The target is an HK97 gp10 family phage protein from Bacillota.

Target sequence: MADGFDFSEMEEFTRQLMDLAVQRMPRESKKFLRDEGNKLKKDTKAKAKQKVKKDKGIYQKSIKRGKVYKFNGNQLSIRTYSNAPHAHLIEHGHRIIGKDGSEHGFKQGEHVFEDSVREFHDKFISDVEDFVDEMLEQGLR

Starting binder sequence: QLSILILLLLKENKKGKMAFVILIKPFEGDDEEEAEKAAEKAAKEAAEEDDEEGEVRYYYFYFFFL

The two are predicted to dock like this:
Amino acid sequence: MADGFDFSEMEEFTRQLMDLAVQRMPRESKKFLRDEGNKLKKDTKAKAKQKVKKDKGIYQKSIKRGKVYKFNGNQLSIRTYSNAPHAHLIEHGHRIIGKDGSEHGFKQGEHVFEDSVREFHDKFISDVEDFVDEMLEQGLR
Amino acid sequence: QLSILILLLLKENKKGKMAFVILIKPFEGDDEEEAEKAAEKAAKEAAEEDDEEGEVRYYYFYFFFL
Repeated sequence: MADGFDFSEMEEFTRQLMDLAVQRMPRESKKFLRDEGNKLKKDTKAKAKQKVKKDKGIYQKSIKRGKVYKFNGNQLSIRTYSNAPHAHLIEHGHRIIGKDGSEHGFKQGEHVFEDSVREFHDKFISDVEDFVDEMLEQGLR
Repeated sequence: QLSILILLLLKENKKGKMAFVILIKPFEGDDEEEAEKAAEKAAKEAAEEDDEEGEVRYYYFYFFFL
């Protein structure tokens, strides 16, 4: 018994789904990136406020979300970042060096970014799954 | 097969500036090993984006097949 399945029709159907996803992905993908960037910004600012109190909020206020941009021609991207000049010292800590070059101790880092992304991980995965499900639902309607 | 990679990267450049980078990359492959290699490549390229070599400390990704 011959199956009525036609590979030419399946290829065309696949191309139609691909075209719809590409048309929808740039706009919906930008929204997704902005929303996730804002969530990371909010969580990281809260962590910074909790952990870095001595600088009158300068580090907390330095944490920003950038604009959506294309990287390498076809990769929609966003950054959530700090340009504070002391961000790396806050993050990792530093060694205390004596006059003779010997190490006298270590100031512990606060790990603001590292803890924020680690705590965001499960939420990010859930948000990605929701985003993909929404795109498929809208495309396959 | 066409898939989508979505990456969350923690990036630190040579000047010590910290950033999360979220990117969405089209991916043409059919198994998880190829997806992981593509994600690692994208992470390395994102680390070098700012004219300085950066370190990408970890990443997360997700994909689906059409």

All structures and binding effects described here were computed, and none were measured.

## Step 1: Y58→F and Y60→S

In the binder's third strand, Y58 grazed target E114 and Y60 rested against target H121. With both changed, predicted affinity was far lower, so the starting design remained the incumbent. No reliable bound structure emerged. Losing the ring at 60 or the hydroxyl at 58 may have mattered, but the two effects could not be separated.

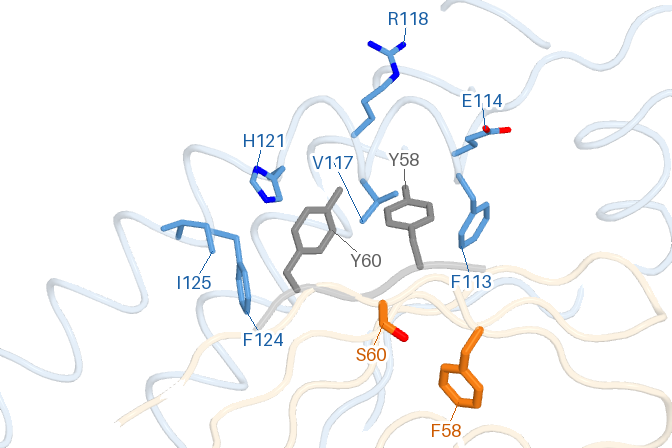
Y58→F and Y60→S overlaid on the incumbent's pose, with old side chains in gray, new ones in orange, and target residues including E114 and H121 in blue. Throughout, dashed lines are the polar contacts of just the one model drawn; some don't hold up in repeat predictions, and the text doesn't count them.

## Step 2: L8→D and I22→V

Binder L8, in the first strand, touched target V117, F120 and F124. Binder I22, in the second, lay among target L33, E36, L40, I78 and F124. Predicted affinity dropped sharply, and the pair was discarded. The variant could not be placed with confidence, plausibly because burying a charged aspartate among nonpolar groups is costly.

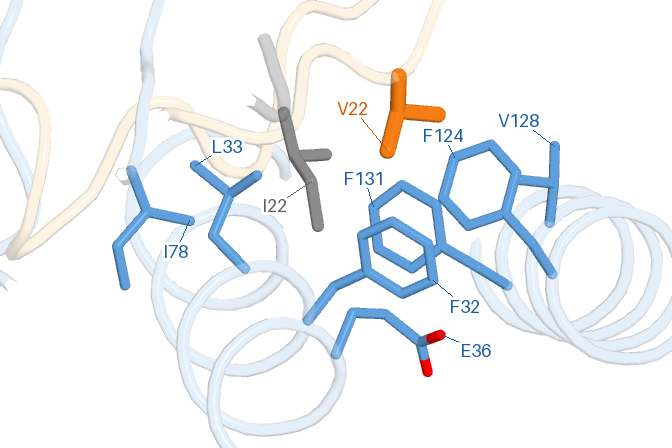
I22→V overlaid on the incumbent's pose near target L33, I78 and F124.

## Step 3: L10→V and E12→K

Further along the binder's first strand, L10 contacted target F113 and E114, while E12 hydrogen-bonded to target H92. The result was much lower predicted affinity, and the incumbent stayed. The binding mode was uncertain, but lysine cannot accept a hydrogen bond as glutamate can, which may have broken the link to the histidine.

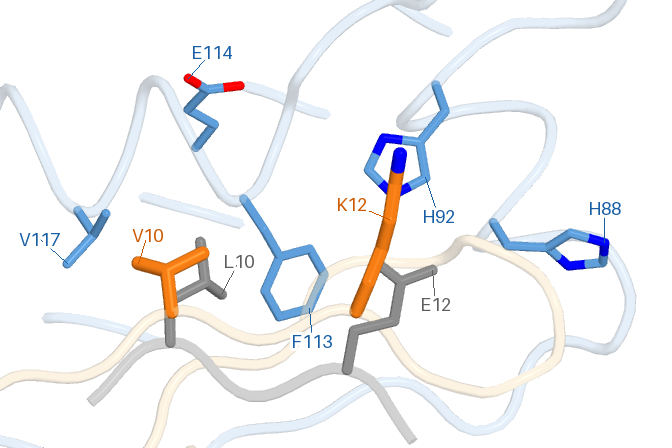
L10→V and E12→K overlaid on the incumbent's pose near target H92, F113 and E114.

## Step 4: I4→N and I6→P

Early in the same strand, binder I4 leaned on target M25, and I6 on target V128 and F131. Predicted affinity fell steeply, and neither change was kept. No dependable pose was found. Proline lacks the backbone NH used in strand pairing and could have distorted the sheet, while asparagine removed nonpolar surface.

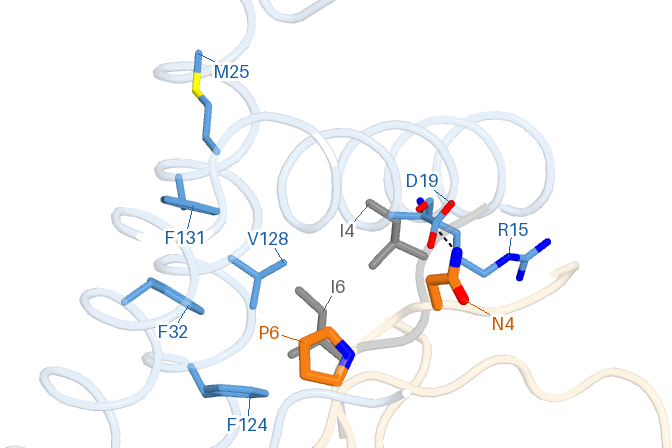
I4→N and I6→P with target M25, V128 and F131.

## Step 5: L2→V and Y58→K

Binder L2, near the chain's start, touched target M18, and Y58 only brushed target E114. This variant had lower predicted affinity and was set aside. The valine still reached target M18, but the lysine found no steady partner. Elsewhere, binder Y59, F61 and F65 gained contacts, while binder E49 lost its hydrogen bond to target Y69. These mixed shifts offered no clear explanation.

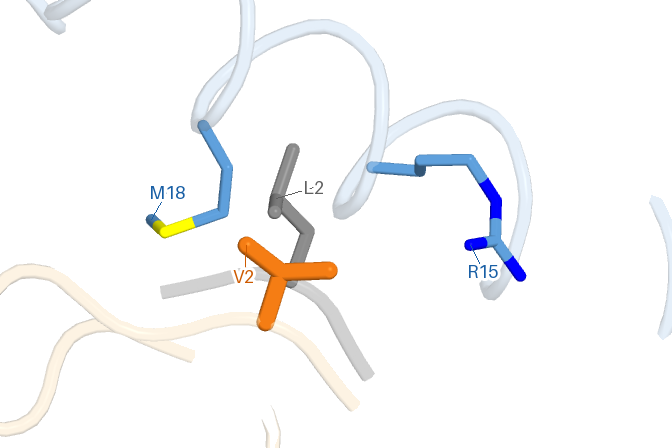
L2→V beside target R15 and M18.

## Step 6: M18→S and A19→D

The binder's own M18, in the second strand, lay against target E91 and F113 and paired its backbone with target S82. Binder A19 touched target Y81. Modelled affinity was far lower, leaving the incumbent in place. No convincing complex formed, perhaps because serine could not fill the methionine's space and aspartate is poorly suited to strands.

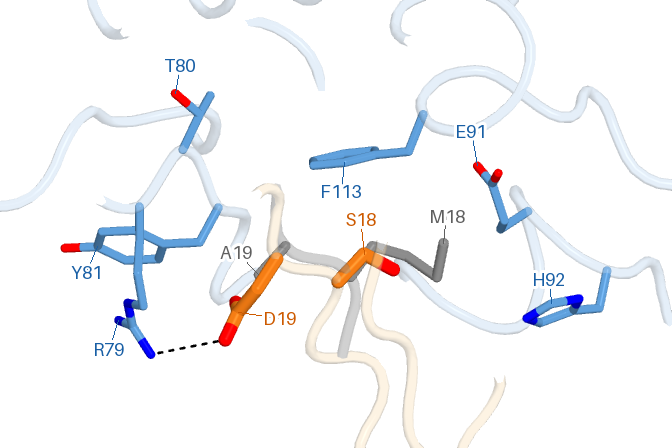
M18→S and A19→D with target Y81, E91 and F113.

## Step 7: L10→V and I24→N

Binder L10 touched target F113 and E114, while second-strand I24 nestled against target S29, L33 and F131. Predicted affinity came out lower, and the changes were dropped. The valine now touched target V117 instead. The asparagine kept the position's backbone hydrogen bond to target L76 but lost the packing, suggesting that strand pairing benefits from a nonpolar side chain here.

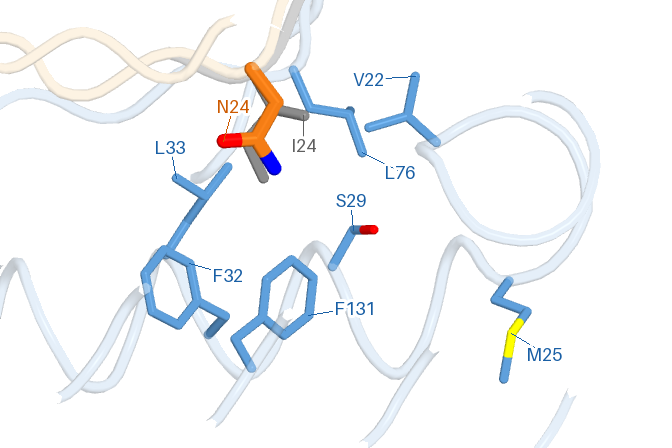
I24→N among target S29, L33, L76 and F131.

## Step 8: F20→V and I22→W

Both positions sat mid-way along the binder's second strand. F20 touched target L40, T44, T80, F113 and V117, and I22 filled the adjoining space by target L33 and I78. A large fall in predicted affinity ruled the pair out. The pose was unresolved, but valine may have left a cavity while tryptophan crowded the neighboring site.

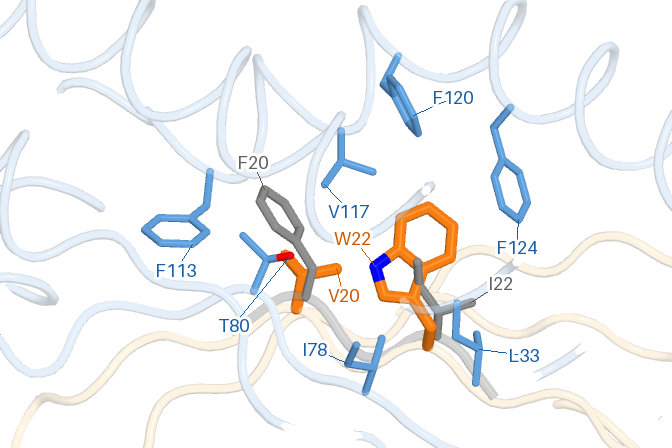
F20→V and I22→W with target L33, I78, T80 and F113.

## Step 9: P26→V and R57→K

Binder P26, late in the second strand, touched target N74, and third-strand R57 formed a salt bridge with target E114. Predicted affinity was much lower, so the incumbent stood. There was no trustworthy pose to explain why. Since lysine kept the charge, arginine's reach or proline's rigidity may have mattered.

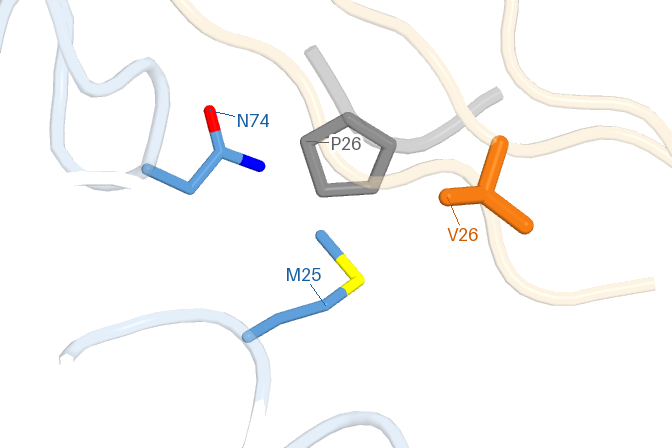
P26→V overlaid on the incumbent's pose with target M25 and N74.

## Step 10: I4→L and I6→N

These changes replaced the binder isoleucines that touched target M25 (I4) and target V128 and F131 (I6). Computed affinity ended far lower, and both were rejected. No bound arrangement was well supported. As in step 4, removing isoleucine from a nonpolar patch was a plausible cause, though neither position was tested alone.

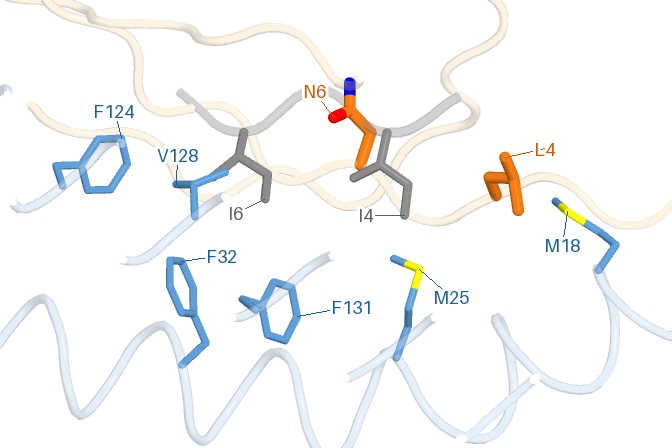
I4→L and I6→N overlaid on the incumbent's pose near target M25, V128 and F131.

## Step 11: L8→F and F64→E

Binder L8 sat against target V117, F120 and F124, and third-strand F64 against target V132 and L136. The pair lowered predicted affinity greatly and was not retained. The binder shifted, with F8 now touching target L33 and pairing with the backbone of target L76, while binder E64 had no stable contact. Extra bulk at 8, a charge at 64, or both may have disfavored the original alignment.

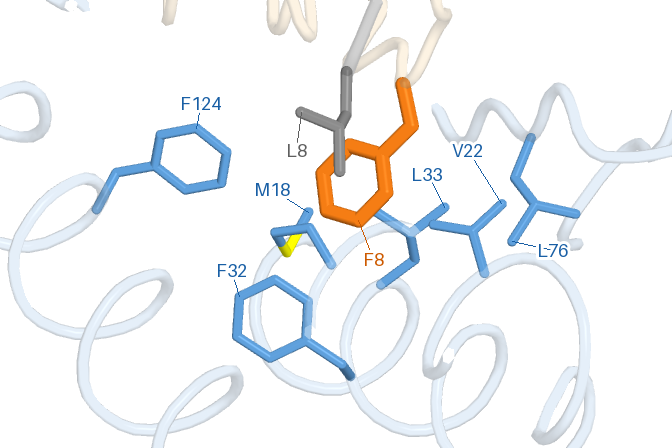
L8→F near target L33, L76 and F124, with the old binder overlaid on the new pose.

## Step 12: E45→D and R57→N

In the binder's helix, E45 touched target F71 and hydrogen-bonded to target N72. Binder R57 bridged to target E114. Predicted affinity was far below that of the incumbent, which stayed. The complex could not be modelled reliably. Asparagine cannot form the salt bridge, and aspartate may have been too short for the hydrogen bond.

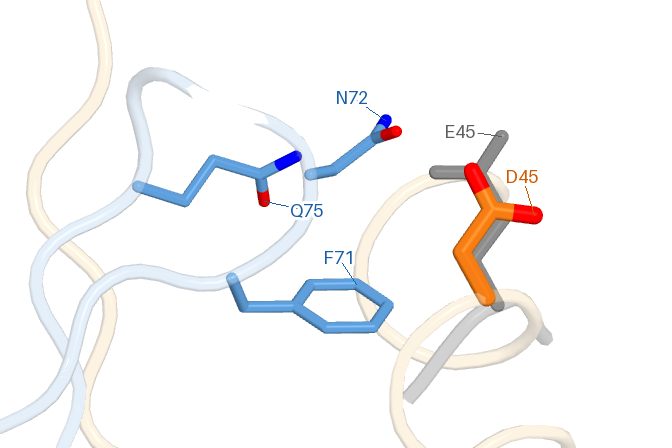
E45→D overlaid on the incumbent's pose beside target F71 and N72.

## Step 13: I22→T and Y58→F

Binder I22 occupied the site lined by target L33, L40, I78 and F124, whereas Y58 scarcely reached target E114. The variant was discarded with much lower predicted affinity. Its placement was uncertain. Every replacement of I22 so far had accompanied a large loss, hinting at a close fit for isoleucine, although each came with a second change.

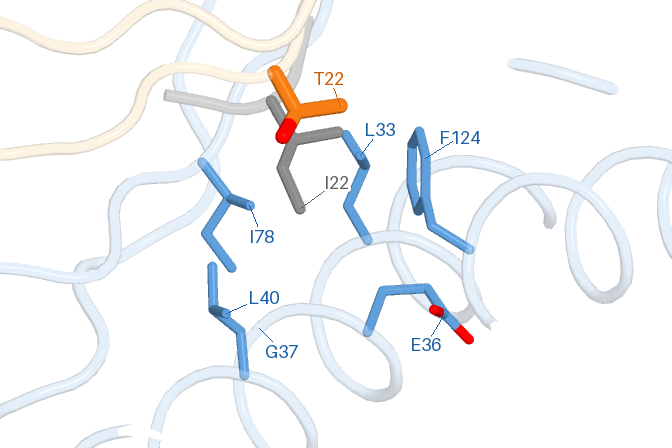
I22→T among target L33, L40, I78 and F124.

## Step 14: L8→E and A46→E

Binder L8 faced target V117, F120 and F124, and helical A46 lightly touched target F71. Predicted affinity was far lower, and the incumbent was unchanged. No credible pose resulted. Together with steps 2 and 11, this suggested that position 8 suits a medium-sized aliphatic side chain, though the charge at 46 could also have contributed.

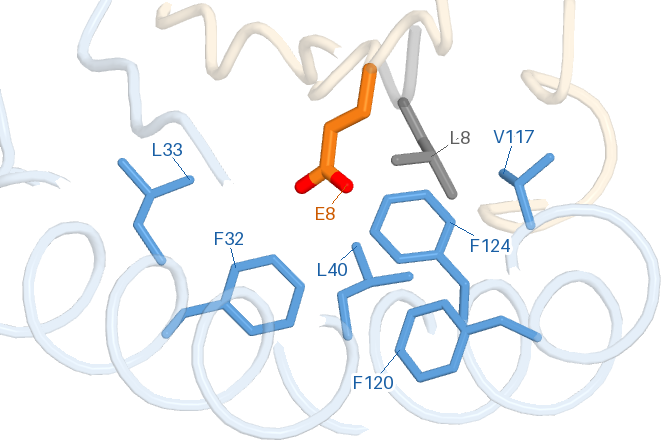
L8→E overlaid on the incumbent's pose near target V117, F120 and F124.

## Step 15: A19→S and L23→A

Both positions lay on the opposite face of the binder's second strand from F20, I22 and I24. A19 touched target Y81, and L23 touched target S77. Predicted affinity was higher, and the variant became the incumbent.

The serine still met target Y81, and the alanine touched target Q75 as well as S77. Binder K25 gained a hydrogen bond to target N74, and binder Y59 and F61 reached target V117 and H121, respectively. Binder L2 lost target M18, and I22 lost target L40. A smaller side chain at 23 may have let the strands settle closer, but neither change could be credited alone.

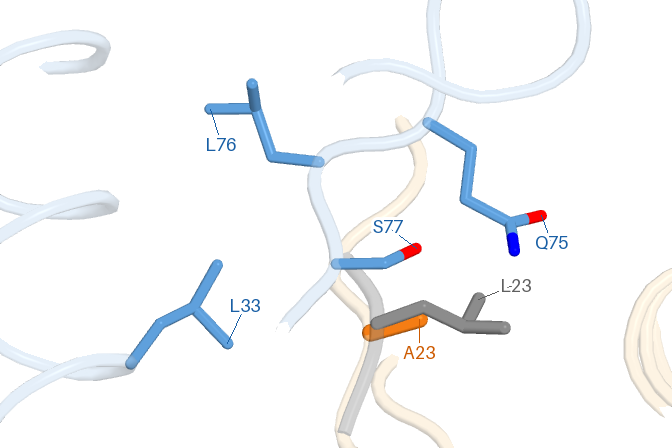
L23→A beside target Q75, L76 and S77.

## Step 16: N13→D and Y60→T

In the new incumbent, neither first-strand N13 nor third-strand Y60 had a steady contact with the target. Changing both gave higher predicted affinity, and they were carried forward.

The aspartate made no lasting contact, but the threonine packed against target H121 and F124. Binder L2 regained target M18, I6 reached target F32, and the backbone of binder G16 bonded to target H92. Hydrogen bonds to target S82 and N74 were lost, as was binder E45's contact with target F71. Threonine is branched and favors strands, which might distinguish it from the serine of step 1, but the background and the accompanying change also differed.

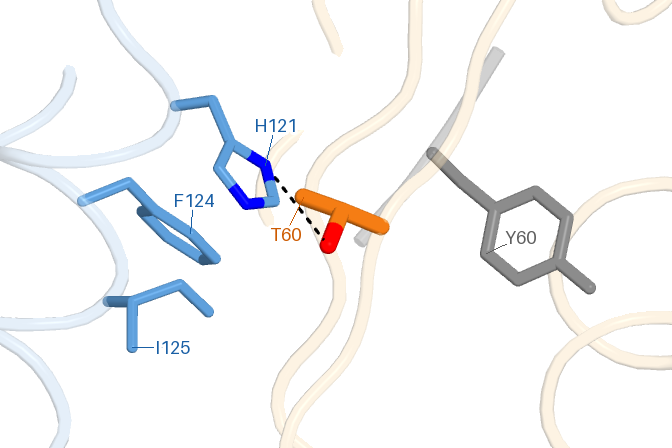
Y60→T near target H121, F124 and I125, with the old binder overlaid on the new pose.

## The final design

The best design carried A19→S, L23→A, N13→D and Y60→T. Its predicted affinity was far higher than the starting design's, and its interface was modelled with confidence.

Final binder sequence: QLSILILLLLKEDKKGKMSFVIAIKPFEGDDEEEAEKAAEKAAKEAAEEDDEEGEVRYYTFYFFFL

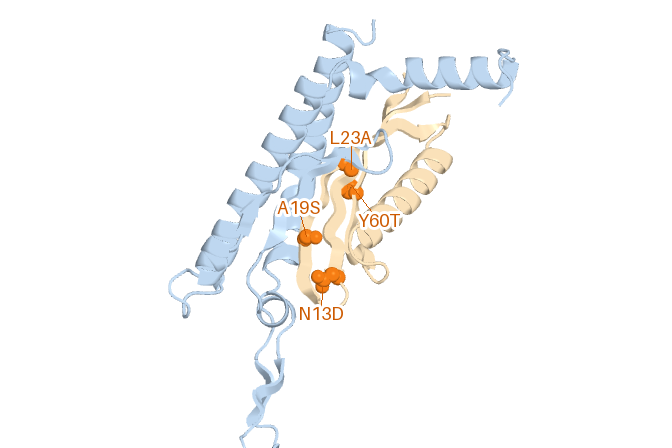
The final complex, with the target in pale blue, the binder in pale orange and the changed side chains as orange spheres.

## What this target wants

The predictions favored a binder strand that paired its backbone with target L76, I78 and T80 and supplied an aromatic residue at 20 and isoleucines at 22 and 24. Binder I6, L8, L10, M18, Y62 and F64 extended this largely nonpolar surface across the target's helices. Polar links in the final model included binder E12 to target H92, E49 to target Y69, E28 to target R15 and D50 to target R79.

Because changes came in pairs, preferences at single positions remained inferences. Predicted affinity rose with serine at binder position 19 plus alanine at 23, and with aspartate at 13 plus threonine at 60. The predictions argued against charge or extra bulk at 8, proline or asparagine at 6, polar residues at 22 or 24, resizing 20 or 22, and replacing R57. They favored keeping the hydrophobic core intact and using compact side chains beside it.